# Fitting a nanobody to a Helicobacter Spx/MgsR regulator

A protein surface that mixes charged and hydrophobic side chains poses two problems at once. The hydrophobic groups are best shielded from water, while charged groups pay for being covered unless the binder offers them new partners. Our target, an Spx/MgsR family transcriptional regulator from Helicobacter, presents such a surface, and our binder is a nanobody. All structures and binding changes here come from a computational model, and none has been measured.

Target sequence: MKKCAKIYGIRNCGSVQKALKFLELANVRYDFIDFKLNPPSQADITRWCEIFGIESLLNSKGMTYKKLGLGKQNLNLEDKLKQIEQHPTLIKRPIIEIYETLDTKQPKEFLIGFDETKYKATFSDS

Starting nanobody: EVQLVESGGGVVQPGGSLRLSCVASRIGYILYGVAWYRQTPGNQRDWLATILLLGTTDYADSVKGRFTVSRDNAKNTVYLQMNSLRPEDTALYYCRDLSHLYWGQGTLVTVSS

Co-folded model of the target and the binder:
């Protein structure tokens, strides 16, 4: 294989729909995890922050970010993580964790948001 | 965009050591999650080790105990310390930023007598 994926987001989000369509057309096996039904844990959010960086993780163009006025606040990392825990819609969508095979226990590759060029580079050999 | 730049490769005898470095090409870019890979001619890149921003590490079984990944966040640099080198460690070594998925030029390590 065939890479497998866990994809996290909100199903009605346009970027998530584009990502799901890409994975289906590329015949990539995936599990979709809906943030509204299964909100990410503090551990998940912290791990993603360590992988992507806090500024990449934040959905700064989204309504929640604007409503909370986070662009005008001088929050440190810990405060930003608390805001994300309280408001999961702050998380840029989708997040994809990629496994080398079905038997792989830990993901080795990660994607955030939809970027067709990155998706093609990531899944081109599966 | 941002490129990661590998350095520290060279020629070393079996049993020797080398330390590789990984830096970002763009001023102000912060290294977050970084992974090391290596590649021999005609083969896919093999994952070796990963280090996250706060120091969490993971290693491939093939290098566990011999290689150590570390970071100095004040210098925005990630390192791969390679000890007890063997001829089969000869390869082109790459670091990759987990958030950007681009490959650098690599640094060549040759282990031979």
């Amino acid at each position: 294989m065939k890479k497998c994926a866990k994809i996290y987001g909100i199903r009605n989000c346009g970027s998530v729909q584009k990502a799901l369509k890409f994975l289906e057309l590329a015949n990539v096996r995936y599990d979709f995890i809906d943030f509204k039904l299964n909100p990410p844990s503090q551990a998940d959010i912290t791990r993603w922050c360590e992988i992507f960086g806090i500024e990449s993780l934040l959905n700064s163009k989204g309504m929640t970010y604007k409503k909370l006025g986070l662009g005008k606040q001088n929050l440190n990392l810990e405060d930003k993580l608390k805001q994300i825990e309280q408001h999961p819609t702050l998380i840029k969508r989708p997040i994809i964790e990629i496994y080398e095979t079905l038997d792989t226990k830990q993901p080795k590759e990660f994607l955030i948001g939809f970027d067709e060029t990155k998706y093609k580079a990531t899944f081109s050999d599966s | 965009e941002v490129q990661l730049v590998e350095s520290g490769g060279g020629v070393v005898q079996p049993g020797g050591s080398l330390r590789l470095s990984c830096v970002a090409s763009r001023i102000g870019y912060i290294l977050y999650g970084v992974a090391w890979y290596r590649q021999t001619p005609g083969n896919q890149r093999d994952w070796l080790a990963t280090i996250l921003l706060l120091g969490t590490t993971d290693y491939a079984d093939s290098v566990k105990g011999r290689f150590t990944v570390s970071r100095d966040n004040a210098k925005n640099t990630v390192y791969l310390q390679m000890n007890s080198l063997r001829p089969e460690d000869t390869a082109l070594y790459y670091c990759r930023d987990l958030s950007h998925l681009y490959w650098g030029q690599g640094t060549l390590v040759t282990v031979s007598s």

Numbering runs sequentially along each chain and follows no antibody scheme. The target site includes a helix end carrying Glu50, Ile51 and Phe52, followed by Gly53; a strand running through Lys108, Glu109, Phe110 and Leu111; and Lys118 on another helix. The nanobody approaches with its three variable loops, CDR1, CDR2 and CDR3, and part of its framework. Each step mutates the best design so far, the incumbent, and is judged against it.

## CDR1 and CDR2 at the helix end

Step 1 tries Leu53Ile in CDR2, and the variant is predicted to bind worse. Binder Leu53 rests against target Glu50, whereas with isoleucine the model cannot place the binder reliably. The two residues are isomers, so the likely issue is shape: isoleucine branches next to the backbone and may crowd the loop. Leucine stays.

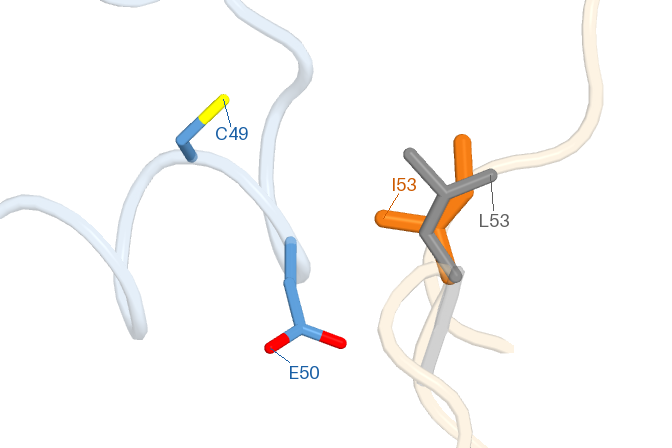
Leu53Ile, laid onto the earlier design's pose near target Cys49 and Glu50, with the old side chain gray, the new one orange and target residues blue. In every panel, a dashed line is a polar contact in that particular model; the text follows the consensus of the predictions, so the two can differ.

In step 2, Gly33Pro in CDR1 decreases the predicted affinity. Binder Gly33 hydrogen bonds to target Glu50, backbone to backbone, and the proline variant has no dependable binding arrangement. Proline lacks an amide hydrogen and restricts backbone angles, either of which could spoil so close an approach. Glycine is retained.

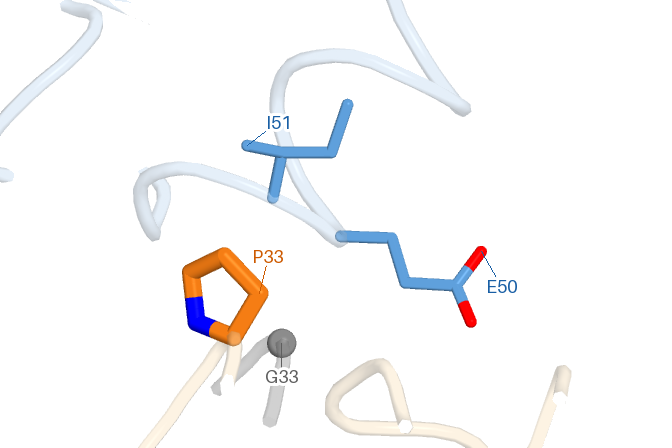
Gly33Pro near target Glu50 and Ile51.

In step 3, the Leu52Gly form of the binder is predicted to grip more tightly. Leu52 in CDR2 lies against target Glu50, which glycine only grazes. Further along the loop, however, the Gly55 backbone and Thr56 gain hydrogen bonds to Glu50. Removing the side chain probably lets CDR2 settle around the glutamate, exchanging a hydrophobic contact for polar ones better suited to an acid. This variant becomes the incumbent.

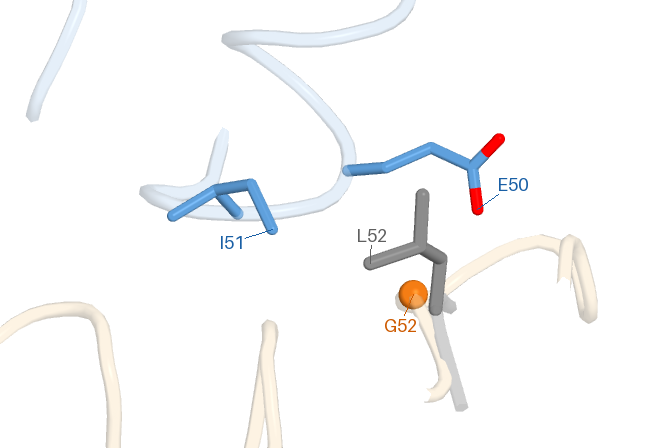
Leu52Gly near target Glu50 and Ile51.

## CDR3 against the strand, and CDR1 at Phe52

Step 4 alters CDR3 by Leu98Lys, and the predicted grip is greatly loosened. Binder Leu98 nestles against target Ile51 and Phe110, bridging helix and strand. With lysine, no convincing complex emerges. A plausible reason is the cost of putting a charge between hydrophobic side chains, and the mutation is dropped.

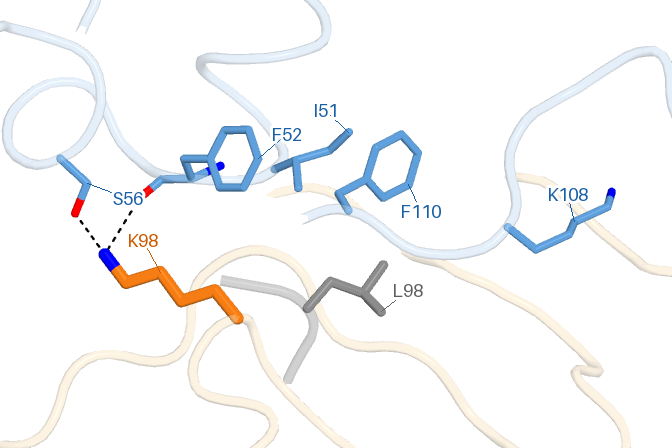
Leu98Lys near target Ile51, Phe52, Lys108 and Phe110.

In step 5, Arg96Val is predicted to be detrimental to binding. Arg96 in CDR3 lies along target Glu109 and forms a salt bridge with it, while the short, neutral valine makes no lasting contact. The backbone of binder His100 gains a hydrogen bond to target Lys118, but Gly55 loses its bond to Glu50. The charge pair appears worth keeping, and arginine remains.

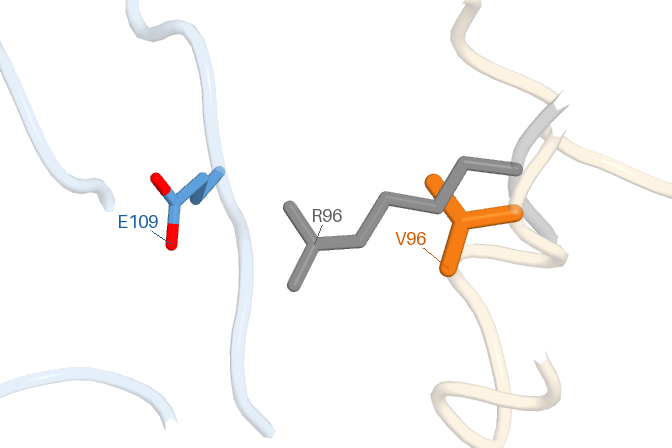
Arg96Val near target Glu109.

Step 6 tries Tyr32Asn in CDR1, and the variant is expected to bind far worse. Binder Tyr32 covers target Phe52 and Gly53; with asparagine, the binder's placement becomes uncertain. A small polar amide is probably a poor substitute for a broad ring laid over a phenylalanine and an exposed stretch of backbone. Tyrosine stays.

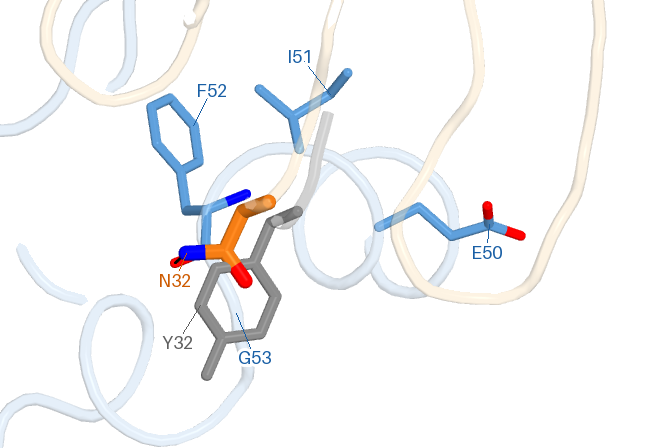
Tyr32Asn near target Glu50, Ile51, Phe52 and Gly53.

In step 7, Leu98Pro sharply decreases the predicted affinity. The leucine's contacts with target Ile51 and Phe110 give way to a complex that cannot be modelled reliably. Proline is nonpolar, but its ring folds back onto the backbone, so it may both fall short of the patch and distort CDR3. The incumbent is unchanged.

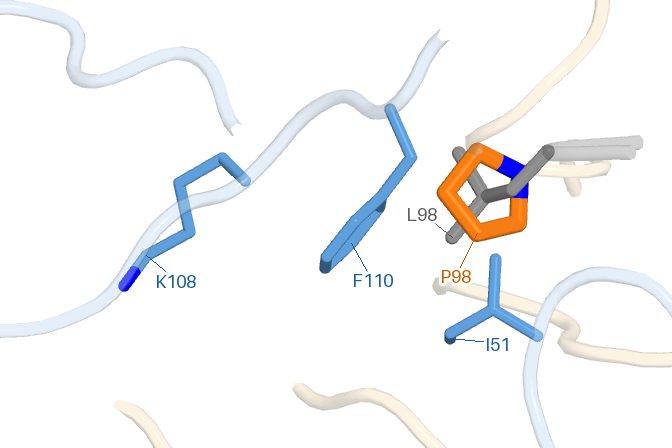
Leu98Pro near target Ile51, Lys108 and Phe110.

## CDR3 between Lys118 and Phe52

In step 8, the Leu101Phe form is predicted to grip much less tightly. Leu101 in CDR3 leans on target Lys118, and the phenylalanine variant finds no trustworthy position. Aromatic rings can pair well with lysine, but this rigid one may be too bulky for the space. We keep leucine.

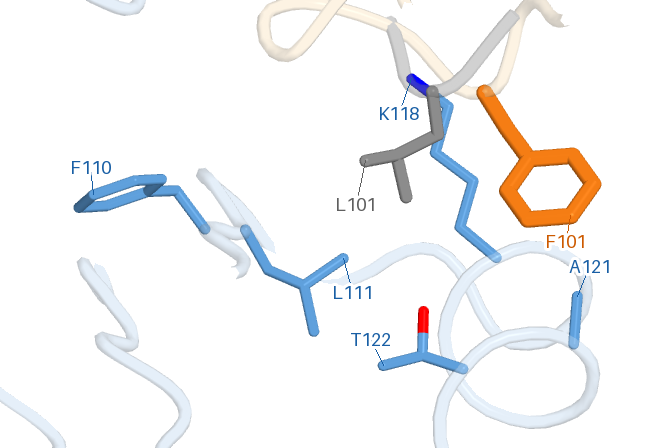
Leu101Phe, laid onto the earlier design's pose near target Phe110, Leu111, Lys118 and Thr122.

Step 9 alters the same position by Leu101Gly, and the modelled grip is loosened. The contact with target Lys118 disappears, and glycine makes no persistent contact in its place. Together with the previous step, this suggests that the position needs a side chain that reaches the target without crowding it. This mutation is also discarded.

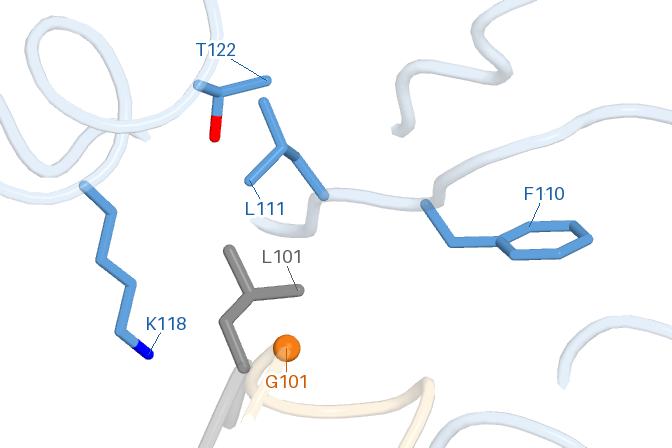
Leu101Gly near target Phe110, Leu111 and Lys118.

In step 10, Ser99Asp is predicted to be highly detrimental. The small Ser99 of CDR3 sits against target Phe52, and with aspartate the model settles on no credible complex. Pressing a carboxylate against a phenyl ring would strip away its water without supplying a partner, which may explain the loss. Serine is retained.

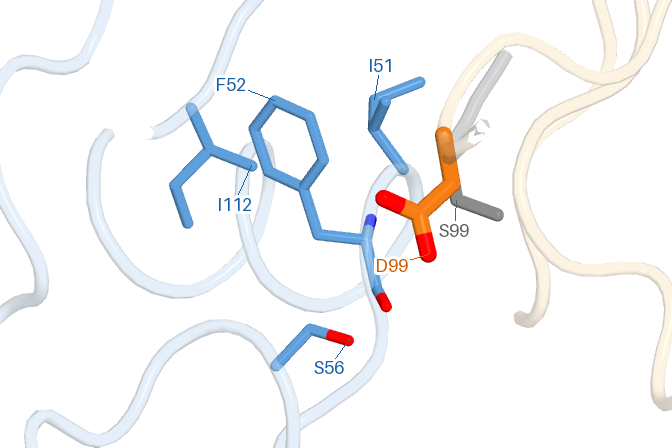
Ser99Asp near target Ile51, Phe52, Ser56 and Ile112.

## The CDR2 turn and the Ile51–Phe110 patch

Step 11 tries Gly52Asn, and the variant is predicted to bind far worse. Binder Gly52 only brushes target Glu50. Asparagine could in principle hydrogen bond to that glutamate, yet it yields no well-defined complex. Since glycine also outperforms leucine, the loop probably benefits from the room or backbone freedom of having no side chain here. Glycine stays.

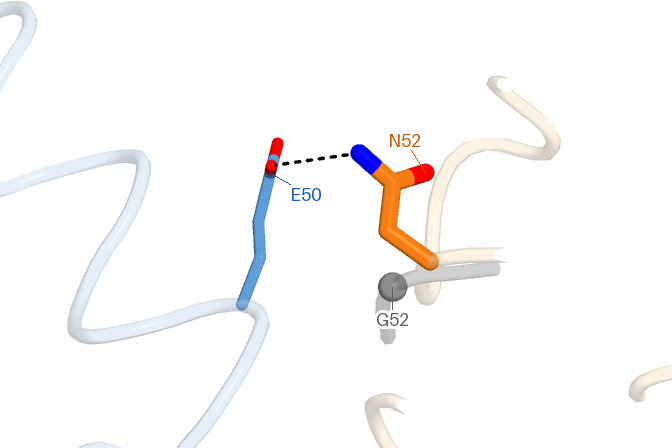
Gly52Asn near target Glu50.

In step 12, Leu98Tyr decreases the predicted affinity. Tyrosine preserves the leucine's contacts with target Ile51 and Phe110, adds one with Glu109, and hydrogen bonds to the Lys108 backbone. Meanwhile, binder Ser99 gains a backbone hydrogen bond to target Lys118 but leaves Phe52. The larger ring may displace its neighbor, so that the added contacts come at the expense of fit. Leucine is kept.

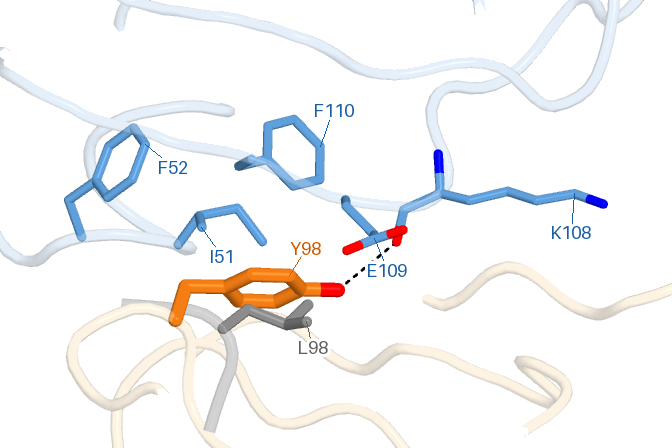
Leu98Tyr near target Ile51, Lys108, Glu109 and Phe110.

## CDR3 along Phe52, Phe110 and Lys118

In step 13, the Ser99Ala/Leu101Gln form is predicted to grip far more tightly. Ala99 keeps the serine's contact with target Phe52, now without a hydroxyl to accommodate. Where Leu101 simply rests on target Lys118, Gln101 hydrogen bonds to that lysine and to the Phe110 backbone, and also lies against Leu111. Glutamine's slender, flexible side chain ends in both a donor and an acceptor, which seems to suit a space where phenylalanine and glycine fare poorly.

Neither mutation is tested alone, so we cannot divide the credit. Both enter the incumbent.

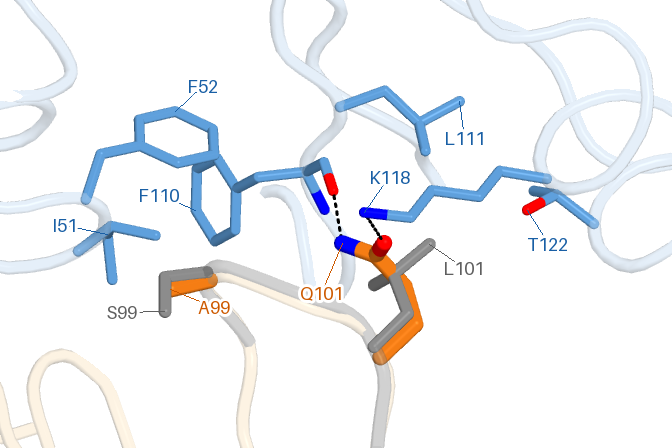
Ser99Ala/Leu101Gln near target Phe52, Phe110, Leu111 and Lys118.

## CDR1 and CDR2 around Glu50 and Gly53

Step 14 alters CDR1 by Tyr32Leu, and the predicted grip is greatly loosened. Leucine still meets target Phe52 but no longer covers Gly53, and binder Thr56 loses a backbone hydrogen bond to target Glu50. With both asparagine and leucine falling short, the useful property is probably tyrosine's flat, extended shape, which hydrophobicity alone does not replace. Tyrosine remains.

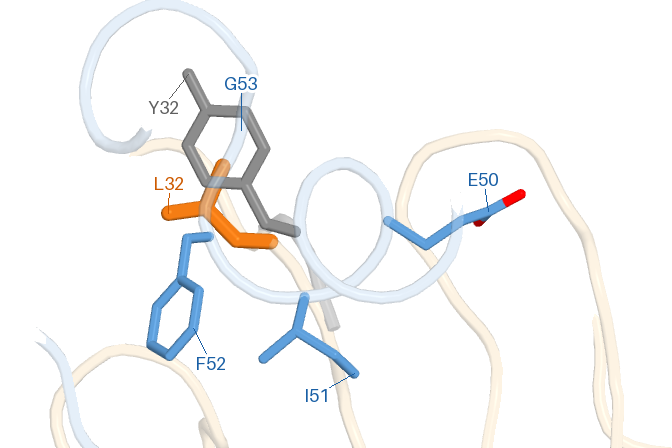
Tyr32Leu near target Glu50, Phe52 and Gly53.

In step 15, Leu54Gly in CDR2 is predicted to be strongly detrimental. Glycine preserves this position's backbone hydrogen bond to target Glu50 but gives up the side-chain contact. The backbones of binder Gly55 and Thr56 also lose their bonds to Glu50. Leu54 thus appears to hold the turn in place around the glutamate, and it stays. Note that the same substitution has opposite predicted effects at positions 52 and 54.

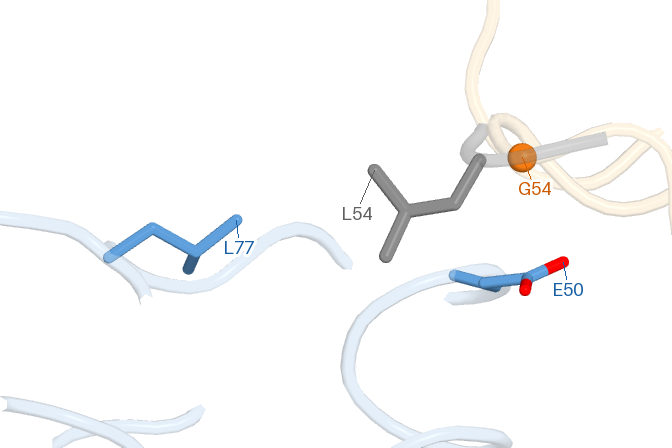
Leu54Gly near target Glu50 and Leu77.

## CDR3 from Lys118 to Ile51

Step 16 tries His100Asn in CDR3, and the variant is predicted to bind better. Histidine and asparagine alike make only glancing contact with target Lys118, so the contacts do not explain the gain. An effect on the loop's own shape is possible but unproven. Asn100 joins the incumbent.

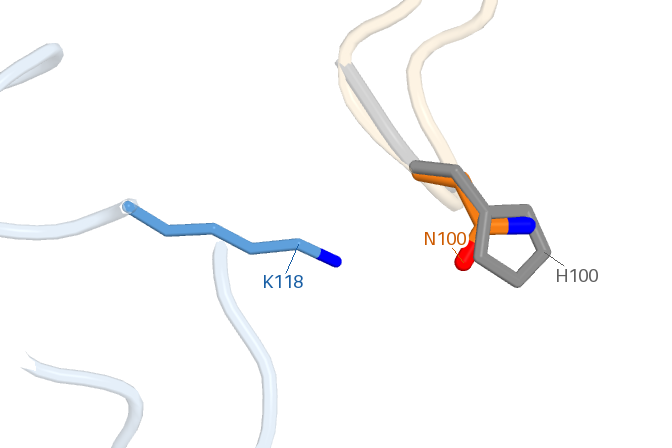
His100Asn near target Lys118.

In step 17, Leu98Gly greatly decreases the predicted affinity. Without the side chain that spans target Ile51 and Phe110, the binder has no reliable placement. Glycine presumably leaves that hydrophobic patch unfilled and makes CDR3 more flexible as well. The mutation is not kept.

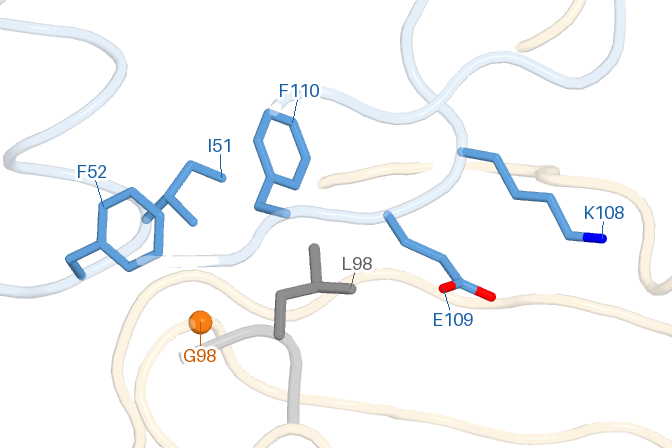
Leu98Gly near target Ile51 and Phe110.

Step 18 revisits Leu98Tyr, now alongside Ala99, Asn100 and Gln101, and this form is predicted to grip much less tightly. Tyrosine adds target Phe52 and Glu109 to the leucine's partners, Ile51 and Phe110, and again hydrogen bonds to the Lys108 backbone. In the binder's framework, Tyr37 comes to rest on Glu109 and Trp47 hydrogen bonds to the Lys108 backbone, while Arg96 in CDR3 gains a bond to target Thr122.

Against these gains, binder Gln101 loses its hydrogen bond to target Lys118. As in step 12, tyrosine seems to disturb a nearby CDR3 contact, although that may not account for the whole loss. Leucine stays.

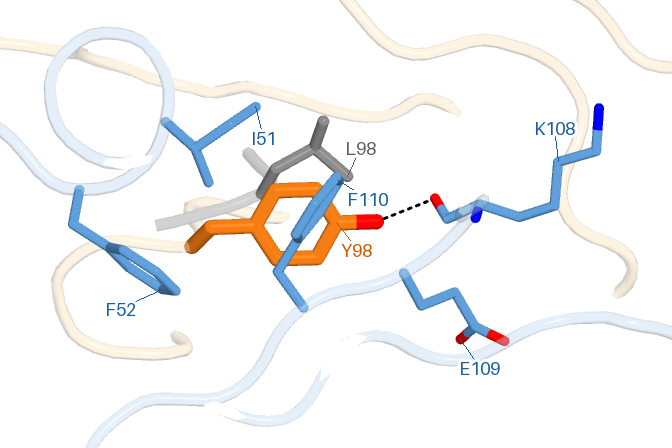
Leu98Tyr near target Ile51, Phe52, Lys108, Glu109 and Phe110.

## What the target asks of a binder

The best design carries Leu52Gly/Ser99Ala/His100Asn/Leu101Gln. It is predicted to bind far better than the starting nanobody, and its interface is modelled with confidence.

Best design: EVQLVESGGGVVQPGGSLRLSCVASRIGYILYGVAWYRQTPGNQRDWLATIGLLGTTDYADSVKGRFTVSRDNAKNTVYLQMNSLRPEDTALYYCRDLANQYWGQGTLVTVSS

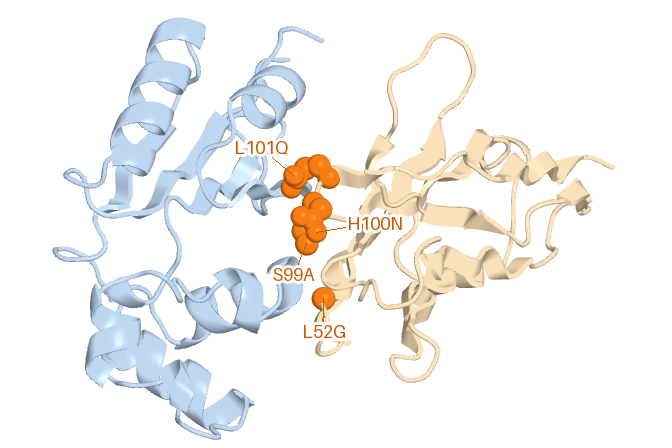
The whole final complex, with the target pale blue, the binder pale orange and side chains that differ from the start shown as orange spheres.

At the helix end, the predictions favor surrounding target Glu50 with hydrogen bonds, largely from the backbone of binder Gly33 and CDR2 residues 53 to 56. That arrangement does best with glycine at 33 and 52 and leucine at 53 and 54.

On the hydrophobic surface, they favor matched shapes: a flat tyrosine at binder position 32 over target Phe52 and Gly53, a leucine at 98 between Ile51 and Phe110, and a small, uncharged residue at 99 against Phe52.

Along the strand, they favor arginine at binder position 96 to pair with target Glu109, while framework Tyr37 hydrogen bonds to the same glutamate and Trp47 rests on Lys108. Glutamine at 101, tested only together with Ala99, links the Phe110 backbone to Lys118. Asparagine is preferred to histidine at 100, for reasons that remain unclear.

The predictions argue against lysine at 98 or aspartate at 99 beside the hydrophobic patch, proline at 33 or 98, and aromatic bulk at 98 or 101. They also disfavor adding a side chain at 52, branching next to the backbone at 53, and trimming away the side chains that reach the target from 32, 54, 96, 98 and 101.